# Side-chain replacements in a nanobody against a putative lumazine-binding protein

A tryptophan sits in a loop of the target, a putative lumazine-binding protein from Bacteroidota. In the starting nanobody, residues from the framework and the binding loops CDR2 and CDR3 gathered around its broad indole ring. Every structure and binding outcome described here was computed rather than measured.

Target sequence: MEVSQEEKQGILRAIDLYVEGGRKASGKIAAEAFSPTATMSWNEEGKLKSVPIQVLIDGFDSWEPTEASYELTTLDVAEDVAIVRIESQFGPSKFADMFTLVKDGELWKIVSKVYHVKK

Starting nanobody: QVKLEESGGGLVQAGRSLRLSCAASEHISDDYDVGWFRQAPGKERESVAVIYDDGDTISYADSVKGRFTISRDNAKKTLYLQMNSLKPEDTAVYYCAARSVRNIYHPSWGQGTQVTVSS

A model of the two together, with the target as the first chain:
């Protein structure tokens, strides 16, 4: 399956905004990456947890700026929907992240984030 | 959620020292980023000092480097901020904060303790 460079760049723009939001401790920047109705889910002590993405946005506003980076491992597109997997790092903290995205007009938006904290 | 309670604030003359303490309701050594933040009148809250969960990564605001030292006593579940060579510009409400590395978007905050530095 061939993914156009234009579509790849548009999808990664959303990922870049998410990472930049953490780098700058800016929920405003991060909010540009997500659908307003997006969710974030993870396993906490054996239990599935899910919250509205606003929790992530507020969380970025609450802490300090940090160095942040990611490595793309998977990107797949089917028309106007996509999945992305990254390995990310915010300061010393490392994460495995998976995202689902939908193209909303001209912009790709994240509609779901799931993650695991790496040690 | 971990519960946090600050103590040790007060009125102090410039050039003097003060030590803040933060008692935690549970152990905060391995799975938490912990830190001190402050908010001066009319300003946004800013980070002062943070210890990350790896125990090796410590961050200080430029304005306090060399004067303030963050430390923790894991057996007592207590975080400390030693503040030396205090300046009037250090006047603020100081907050203890902790966030689980499994849920970094939802930190716990103490109630705050006032530090006032007179010239």
């Amino acid at each position: 399956m061939e993914v156009s460079q234009e579509e790849k760049q548009g999808i990664l723009r959303a990922i870049d905004l998410y990472v930049e939001g953490g780098r700058k401790a800016s929920g405003k920047i991060a909010a540009e990456a997500f659908s307003p109705t997006a969710t974030m889910s993870w396993n906490e002590e054996g239990k599935l947890k899910s919250v509205p993405i606003q929790v992530l946005i507020d969380g970025f506003d609450s802490w300090e700026p940090t160095e942040a980076s990611y490595e793309l491992t998977t990107l797949d597109v089917a028309e106007d929907v996509a999945i992305v997997r990254i390995e990310s790092q915010f300061g010393p903290s490392k994460f495995a992240d998976m995202f689902t995205l939908v193209k909303d007009g001209e912009l790709w938006k994240i509609v779901s984030k799931v993650y695991h904290v790496k040690k | 959620q971990v519960k946090l309670e600050e103590s040790g604030g007060g009125l102090v003359q410039a050039g003097r020292s003060l030590r803040l303490s933060c008692a935690a309701s549970e152990h905060i050594s391995d799975d938490y980023d912990v830190g001190w933040f402050r908010q001066a009148p009319g300003k946004e809250r800013e980070s002062v000092a943070v210890i990350y969960d790896d125990g090796d990564t410590i961050s200080y605001a430029d304005s306090v480097k060399g004067r303030f030292t963050i430390s923790r006593d894991n057996a007592k579940k207590t975080l400390y901020l030693q503040m030396n060579s205090l300046k009037p510009e250090d006047t603020a409400v100081y907050y203890c904060a902790a966030r689980s590395v499994r849920n970094i978007y939802h930190p716990s905050w103490g109630q705050g303790t006032q530090v006032t530095v007179s010239s």

Numbering runs sequentially along each chain and follows no antibody scheme. Each variant was made from the working design, the best nanobody up to that point.

## Y105F

Tyr105 in CDR3 lay against target Met40, Val55, Leu56, Gly59, Phe60 and Tyr115. Predicted affinity was compromised by Y105F. Phenylalanine lost the contacts with Val55 and Gly59, suggesting that the hydroxyl helped seat the ring in this largely hydrophobic patch.

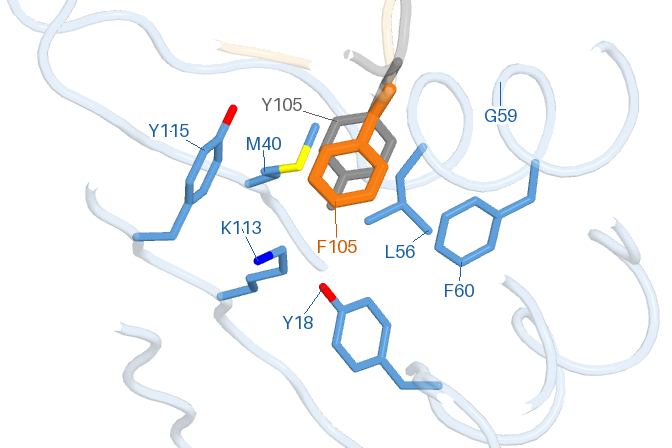
Y105F, with the old side chain gray, the new one orange and target residues, including Met40, Leu56, Phe60 and Tyr115, blue. Here and below, any dashes link polar atoms that lie close in one sampled model; the text goes by what most predictions agree on, which may be fewer bonds.

## A97N + Y105H

In CDR3, Ala97 touched target Trp63, while Tyr105 occupied the hydrophobic patch. With A97N + Y105H, the binder was expected to bind far less tightly. It could not be placed reliably on the target. Both replacements brought more polar groups to nonpolar surfaces, so either could have been responsible.

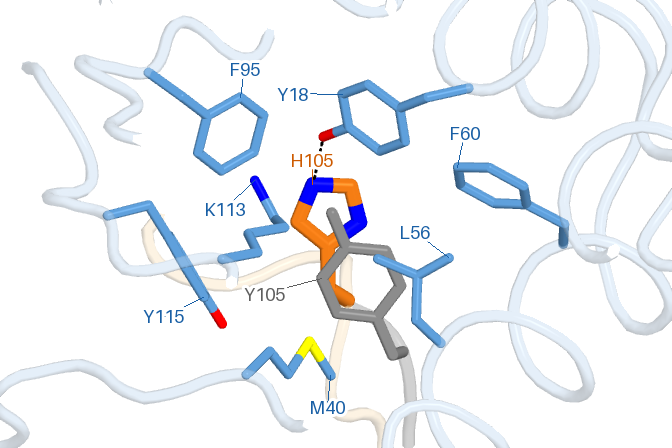
Y105H among target residues including Met40, Leu56, Phe60 and Tyr115.

## R99K + H106Y

Arg99 rested on target Trp63, and His106, also in CDR3, grazed target Val55. With R99K + H106Y, the modelled grip was much worse. No dependable pose emerged. Lysine lacks arginine's flat guanidinium group, which suits aromatic rings, and tyrosine adds bulk, but these possible costs could not be separated.

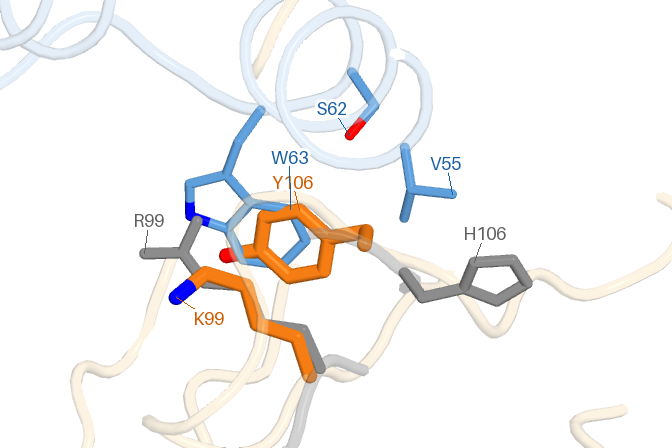
R99K + H106Y, laid onto the working design's pose near target Val55, Ser62 and Trp63.

## A97I + R102S

Ala97 contacted target Trp63, and Arg102 in CDR3 made a backbone hydrogen bond to target Trp42. With A97I + R102S in place, the binder was predicted to underperform the working design. Both contacts survived, but Trp63 gained packing from binder Asp33 and Tyr52 and lost it from Pro107. The larger isoleucine may have disturbed the fit around the indole.

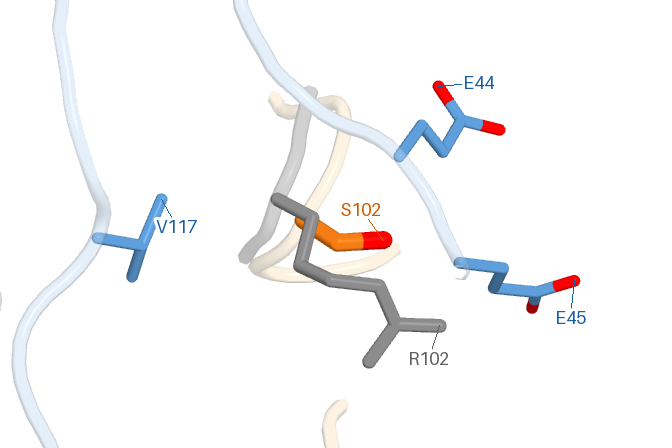
R102S near target Glu44, Glu45 and Val117.

## D30P

Asp30 in CDR1 had no lasting contact with the target. Computed affinity was essentially unaltered by D30P, which was not kept. Proline also stayed clear, probably explaining why so different a residue was tolerated.

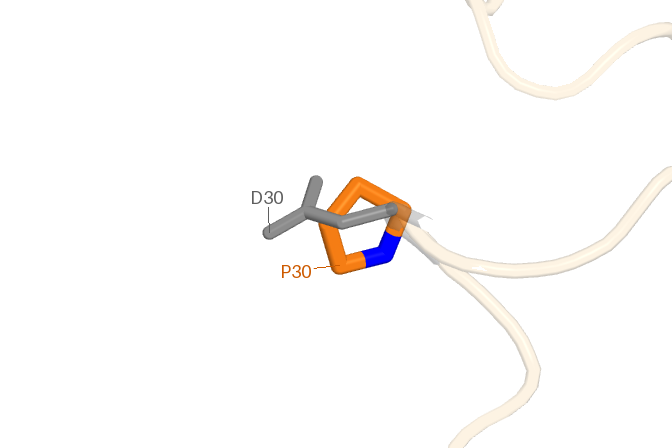
D30P, with no target residue near enough to be drawn.

## Y52L

Tyr52 in CDR2 hydrogen-bonded to target Trp63 and Glu64 and leaned against Glu64 and Pro92. With Y52L, the binder was expected to bind much less tightly. Its position on the target became uncertain. Leucine has neither a hydroxyl nor a flat ring, and losing one or both was the likely cause.

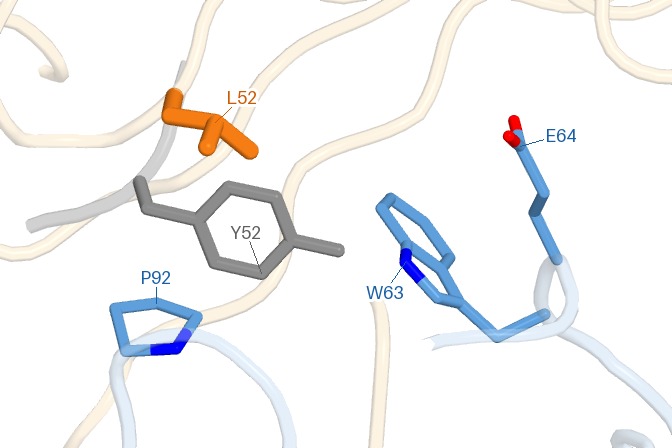
Y52L beside target Trp63, Glu64 and Pro92.

## Y52I + R102H

This variant replaced Tyr52, bonded to target Trp63 and Glu64, and Arg102, with its backbone bond to target Trp42. With Y52I + R102H, the binder was predicted to grip far worse. The model gave no trustworthy contacts. Given the leucine result, another aliphatic residue at position 52 could plausibly account for the loss.

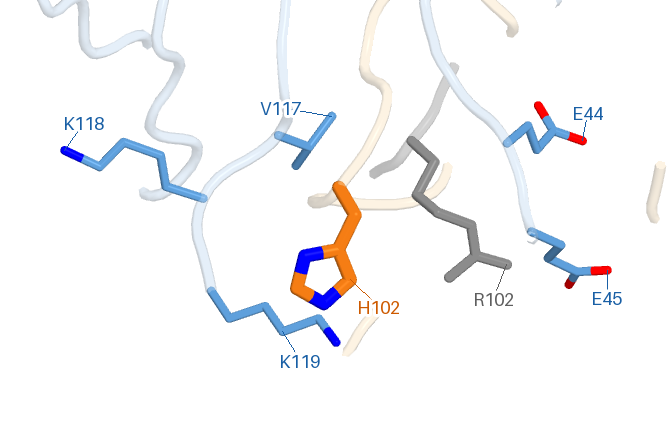
R102H near target residues including Glu44, Glu45 and Val117.

## V50S + D53L

In CDR2, Val50 pressed against target Trp63 and Glu64, whereas Asp53 had no regular partner. With V50S + D53L in place, the binder fell below the working design in predicted binding. Ser50 hydrogen-bonded to Glu64 but no longer packed against Trp63, and Leu53 found no partner. Binder Tyr105 and Pro107 reached target Lys113 and Ser62, respectively, but these gains may not have repaid the lost nonpolar contact with the indole.

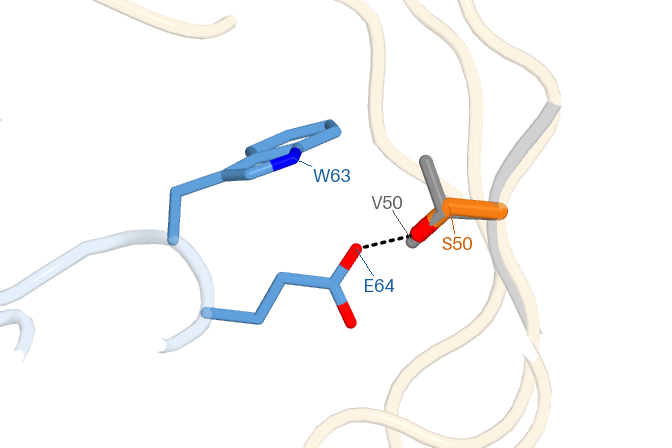
V50S beside target Trp63 and Glu64.

## D33F + V101L

Asp33 in CDR1 brushed target Trp63 and Ser93, and Val101 in CDR3 just reached target Val117. Predicted affinity was severely compromised by D33F + V101L. No reliable complex was obtained. The larger side chains may have lacked room, although the light original contacts did not explain so large a loss.

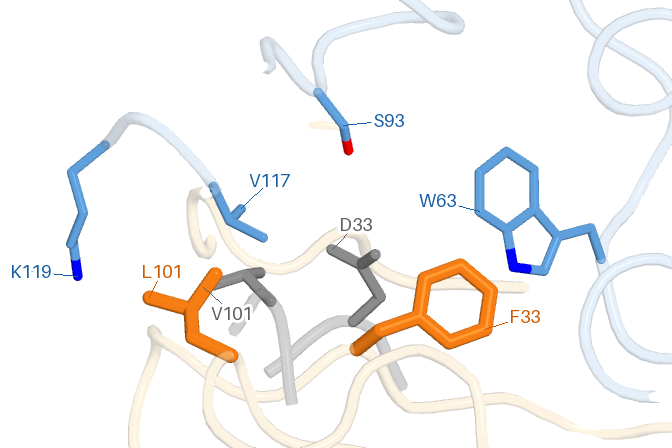
D33F + V101L with target Trp63, Ser93, Val117 and Lys119.

## Y105F + H106L

Tyr105 sat in the hydrophobic patch, with His106 at its edge by target Val55. With Y105F + H106L, the binder was expected to bind about as tightly as the working design, and the pair was not adopted. Leu106 packed against Val55, and Phe105 touched target Met40, Val55, Leu56 and Phe60. Since Y105F alone had been unfavorable, leucine apparently compensated, perhaps by restoring contact with Val55.

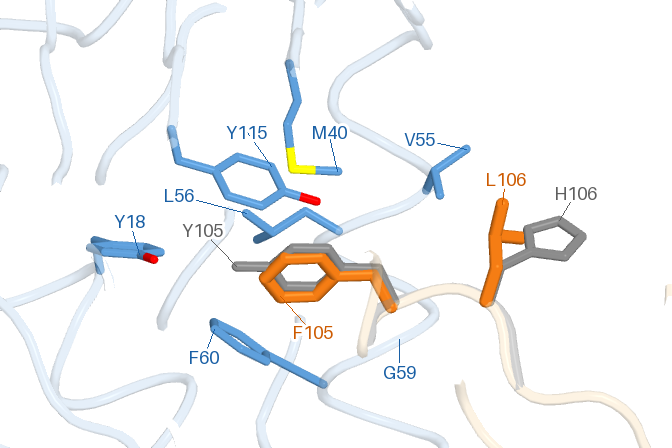
Y105F + H106L among target residues including Met40, Val55, Leu56 and Phe60.

## R102V

Arg102 engaged target Trp42 through a backbone hydrogen bond. With R102V, the modelled grip was about the same, and arginine stayed. Valine kept that bond, added another to target Tyr115 and touched target Glu44 and Val117. The contacts did not reveal why these additions brought no benefit.

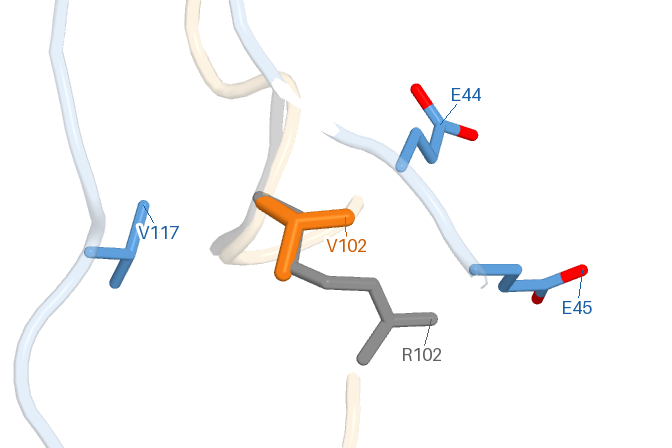
R102V near target Glu44, Glu45 and Val117.

## R102S

Serine was next tried alone in place of Arg102, the backbone partner of target Trp42. With R102S in place, the binder was predicted to roughly match the working design, which remained the starting nanobody. The backbone bond persisted, evidently needing no arginine side chain. This pointed to A97I as the likely liability in the earlier pair.

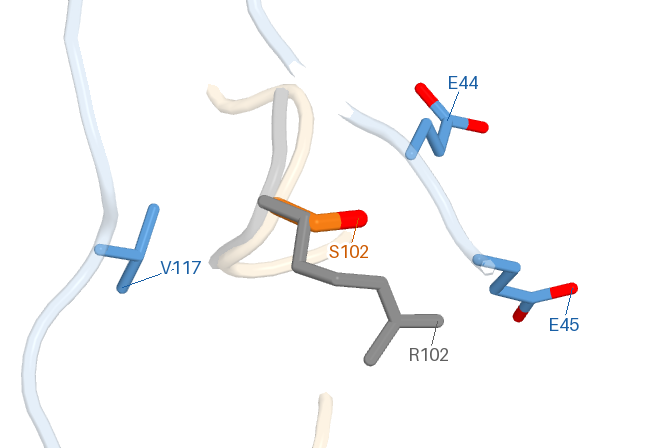
R102S beside target Glu44, Glu45 and Val117.

## D30N + Y52L

Asp30 lay away from the target, while Tyr52 engaged target Trp63, Glu64 and Pro92. Computed affinity was greatly compromised by D30N + Y52L. The binding orientation was unresolved, as with Y52L alone, so removal of the tyrosine was probably sufficient cause.

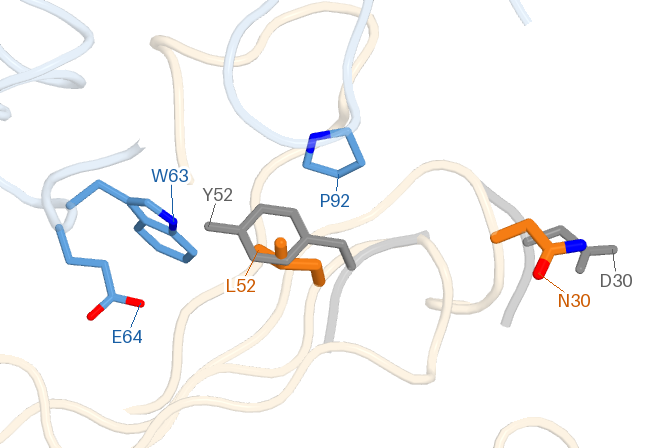
D30N + Y52L with target Trp63, Glu64 and Pro92.

## D53H + R102K

Asp53 made no consistent contact, and Arg102 had its backbone bond to target Trp42. With D53H + R102K, the binder was expected to bind far more tightly, and this variant became the working design.

His53 settled against target Pro92 and Ser93, and Lys102 formed a salt bridge with target Glu45 in place of the Trp42 bond. Binder Asp54 and Pro107 also gained contacts with target Pro92 and Ser62, respectively. A ring against proline and a pair of opposite charges could each have helped, but neither replacement was tested alone.

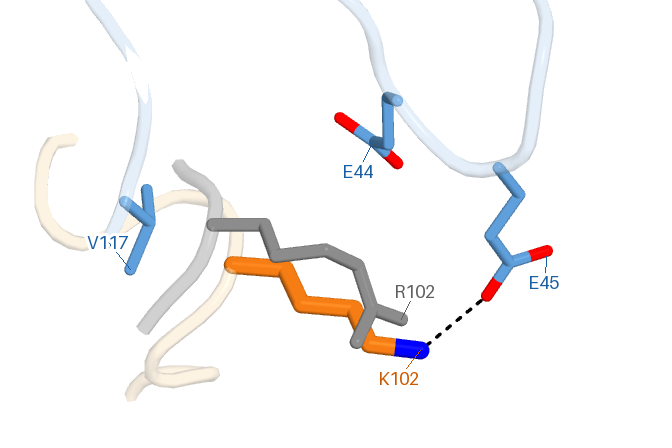
R102K near target Glu44, Glu45 and Val117.

## I104P

In the new working design, Ile104 of CDR3 only skimmed target Phe95. With I104P, the binder was predicted to grip better, and the replacement was kept. Proline lightly touched target Phe95 and Tyr115, while binder Lys102 gained a backbone hydrogen bond to Tyr115. Because proline restricts backbone rotation, it may have held the loop in a favorable shape.

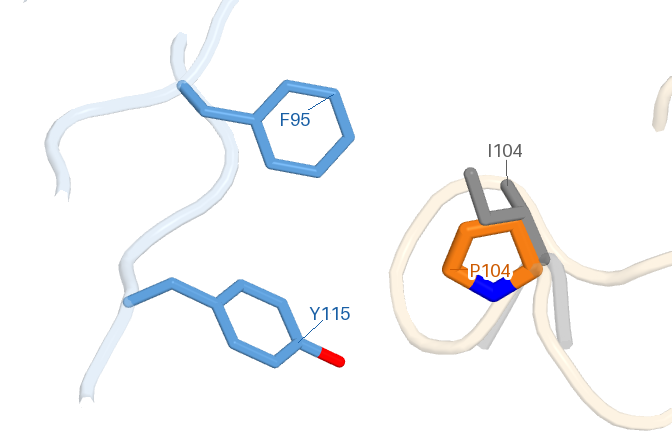
I104P beside target Phe95 and Tyr115.

## S100R + H106T

Neither Ser100 nor His106 of CDR3 now held a steady contact with the target. With S100R + H106T in place, the binder outperformed the working design in predicted binding, and both replacements were retained. Arg100 formed a salt bridge with target Glu45, while Thr106 grazed target Val55. The charge pair offered a plausible explanation, though the two contributions were not isolated.

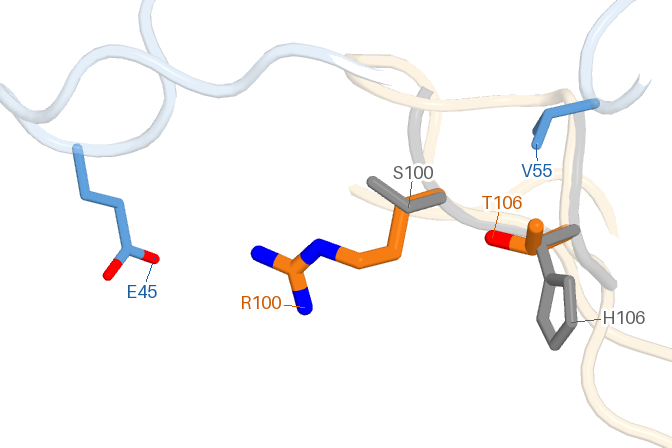
S100R + H106T with target Glu45 and Val55.

## D53H + S100R + R102K + I104P + H106T

The best design overall combined these five replacements. Its interface was modelled with confidence, and it was predicted to bind far better than the starting nanobody.

Final sequence: QVKLEESGGGLVQAGRSLRLSCAASEHISDDYDVGWFRQAPGKERESVAVIYHDGDTISYADSVKGRFTISRDNAKKTLYLQMNSLKPEDTAVYYCAARRVKNPYTPSWGQGTQVTVSS

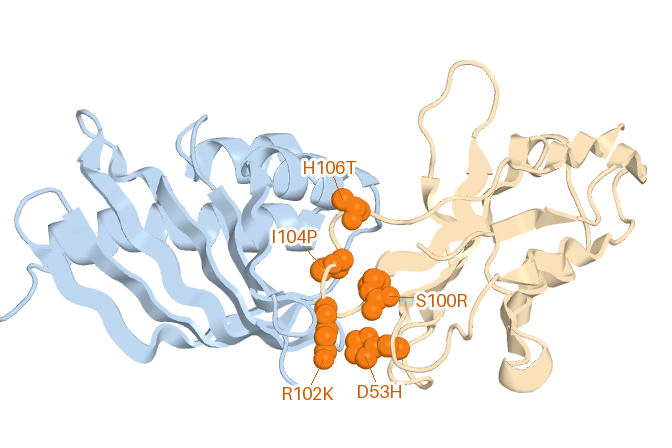
The whole final complex, with the target pale blue, the binder pale orange and side chains that differ from the start as orange spheres.

## What the target wants from a binder

The predictions favored enclosing target Trp63 with binder Phe37, Val50, Ala97, Arg99 and Pro107, while binder Ser47, Tyr52 and Ser59 hydrogen-bonded to target Glu64. Tyrosine was preferred at binder position 52 and also at 105, where it covered the hydrophobic patch and, in the final model, hydrogen-bonded to target Lys113.

Around this core, the favored designs placed histidine at binder position 53 against target Pro92 and Ser93, proline at 104, and a positive charge near target Glu45, supplied first by Lys102 and finally by Arg100. Binder position 102 tolerated several side chains, and position 30 accepted proline.

The predictions argued most clearly against an aliphatic residue at binder position 52, and also against Y105F on its own. Paired replacements gave less certain grounds for avoiding polar residues at 50 and 97, lysine at 99, histidine at 105, tyrosine at 106, and extra bulk at 33, 97 or 101.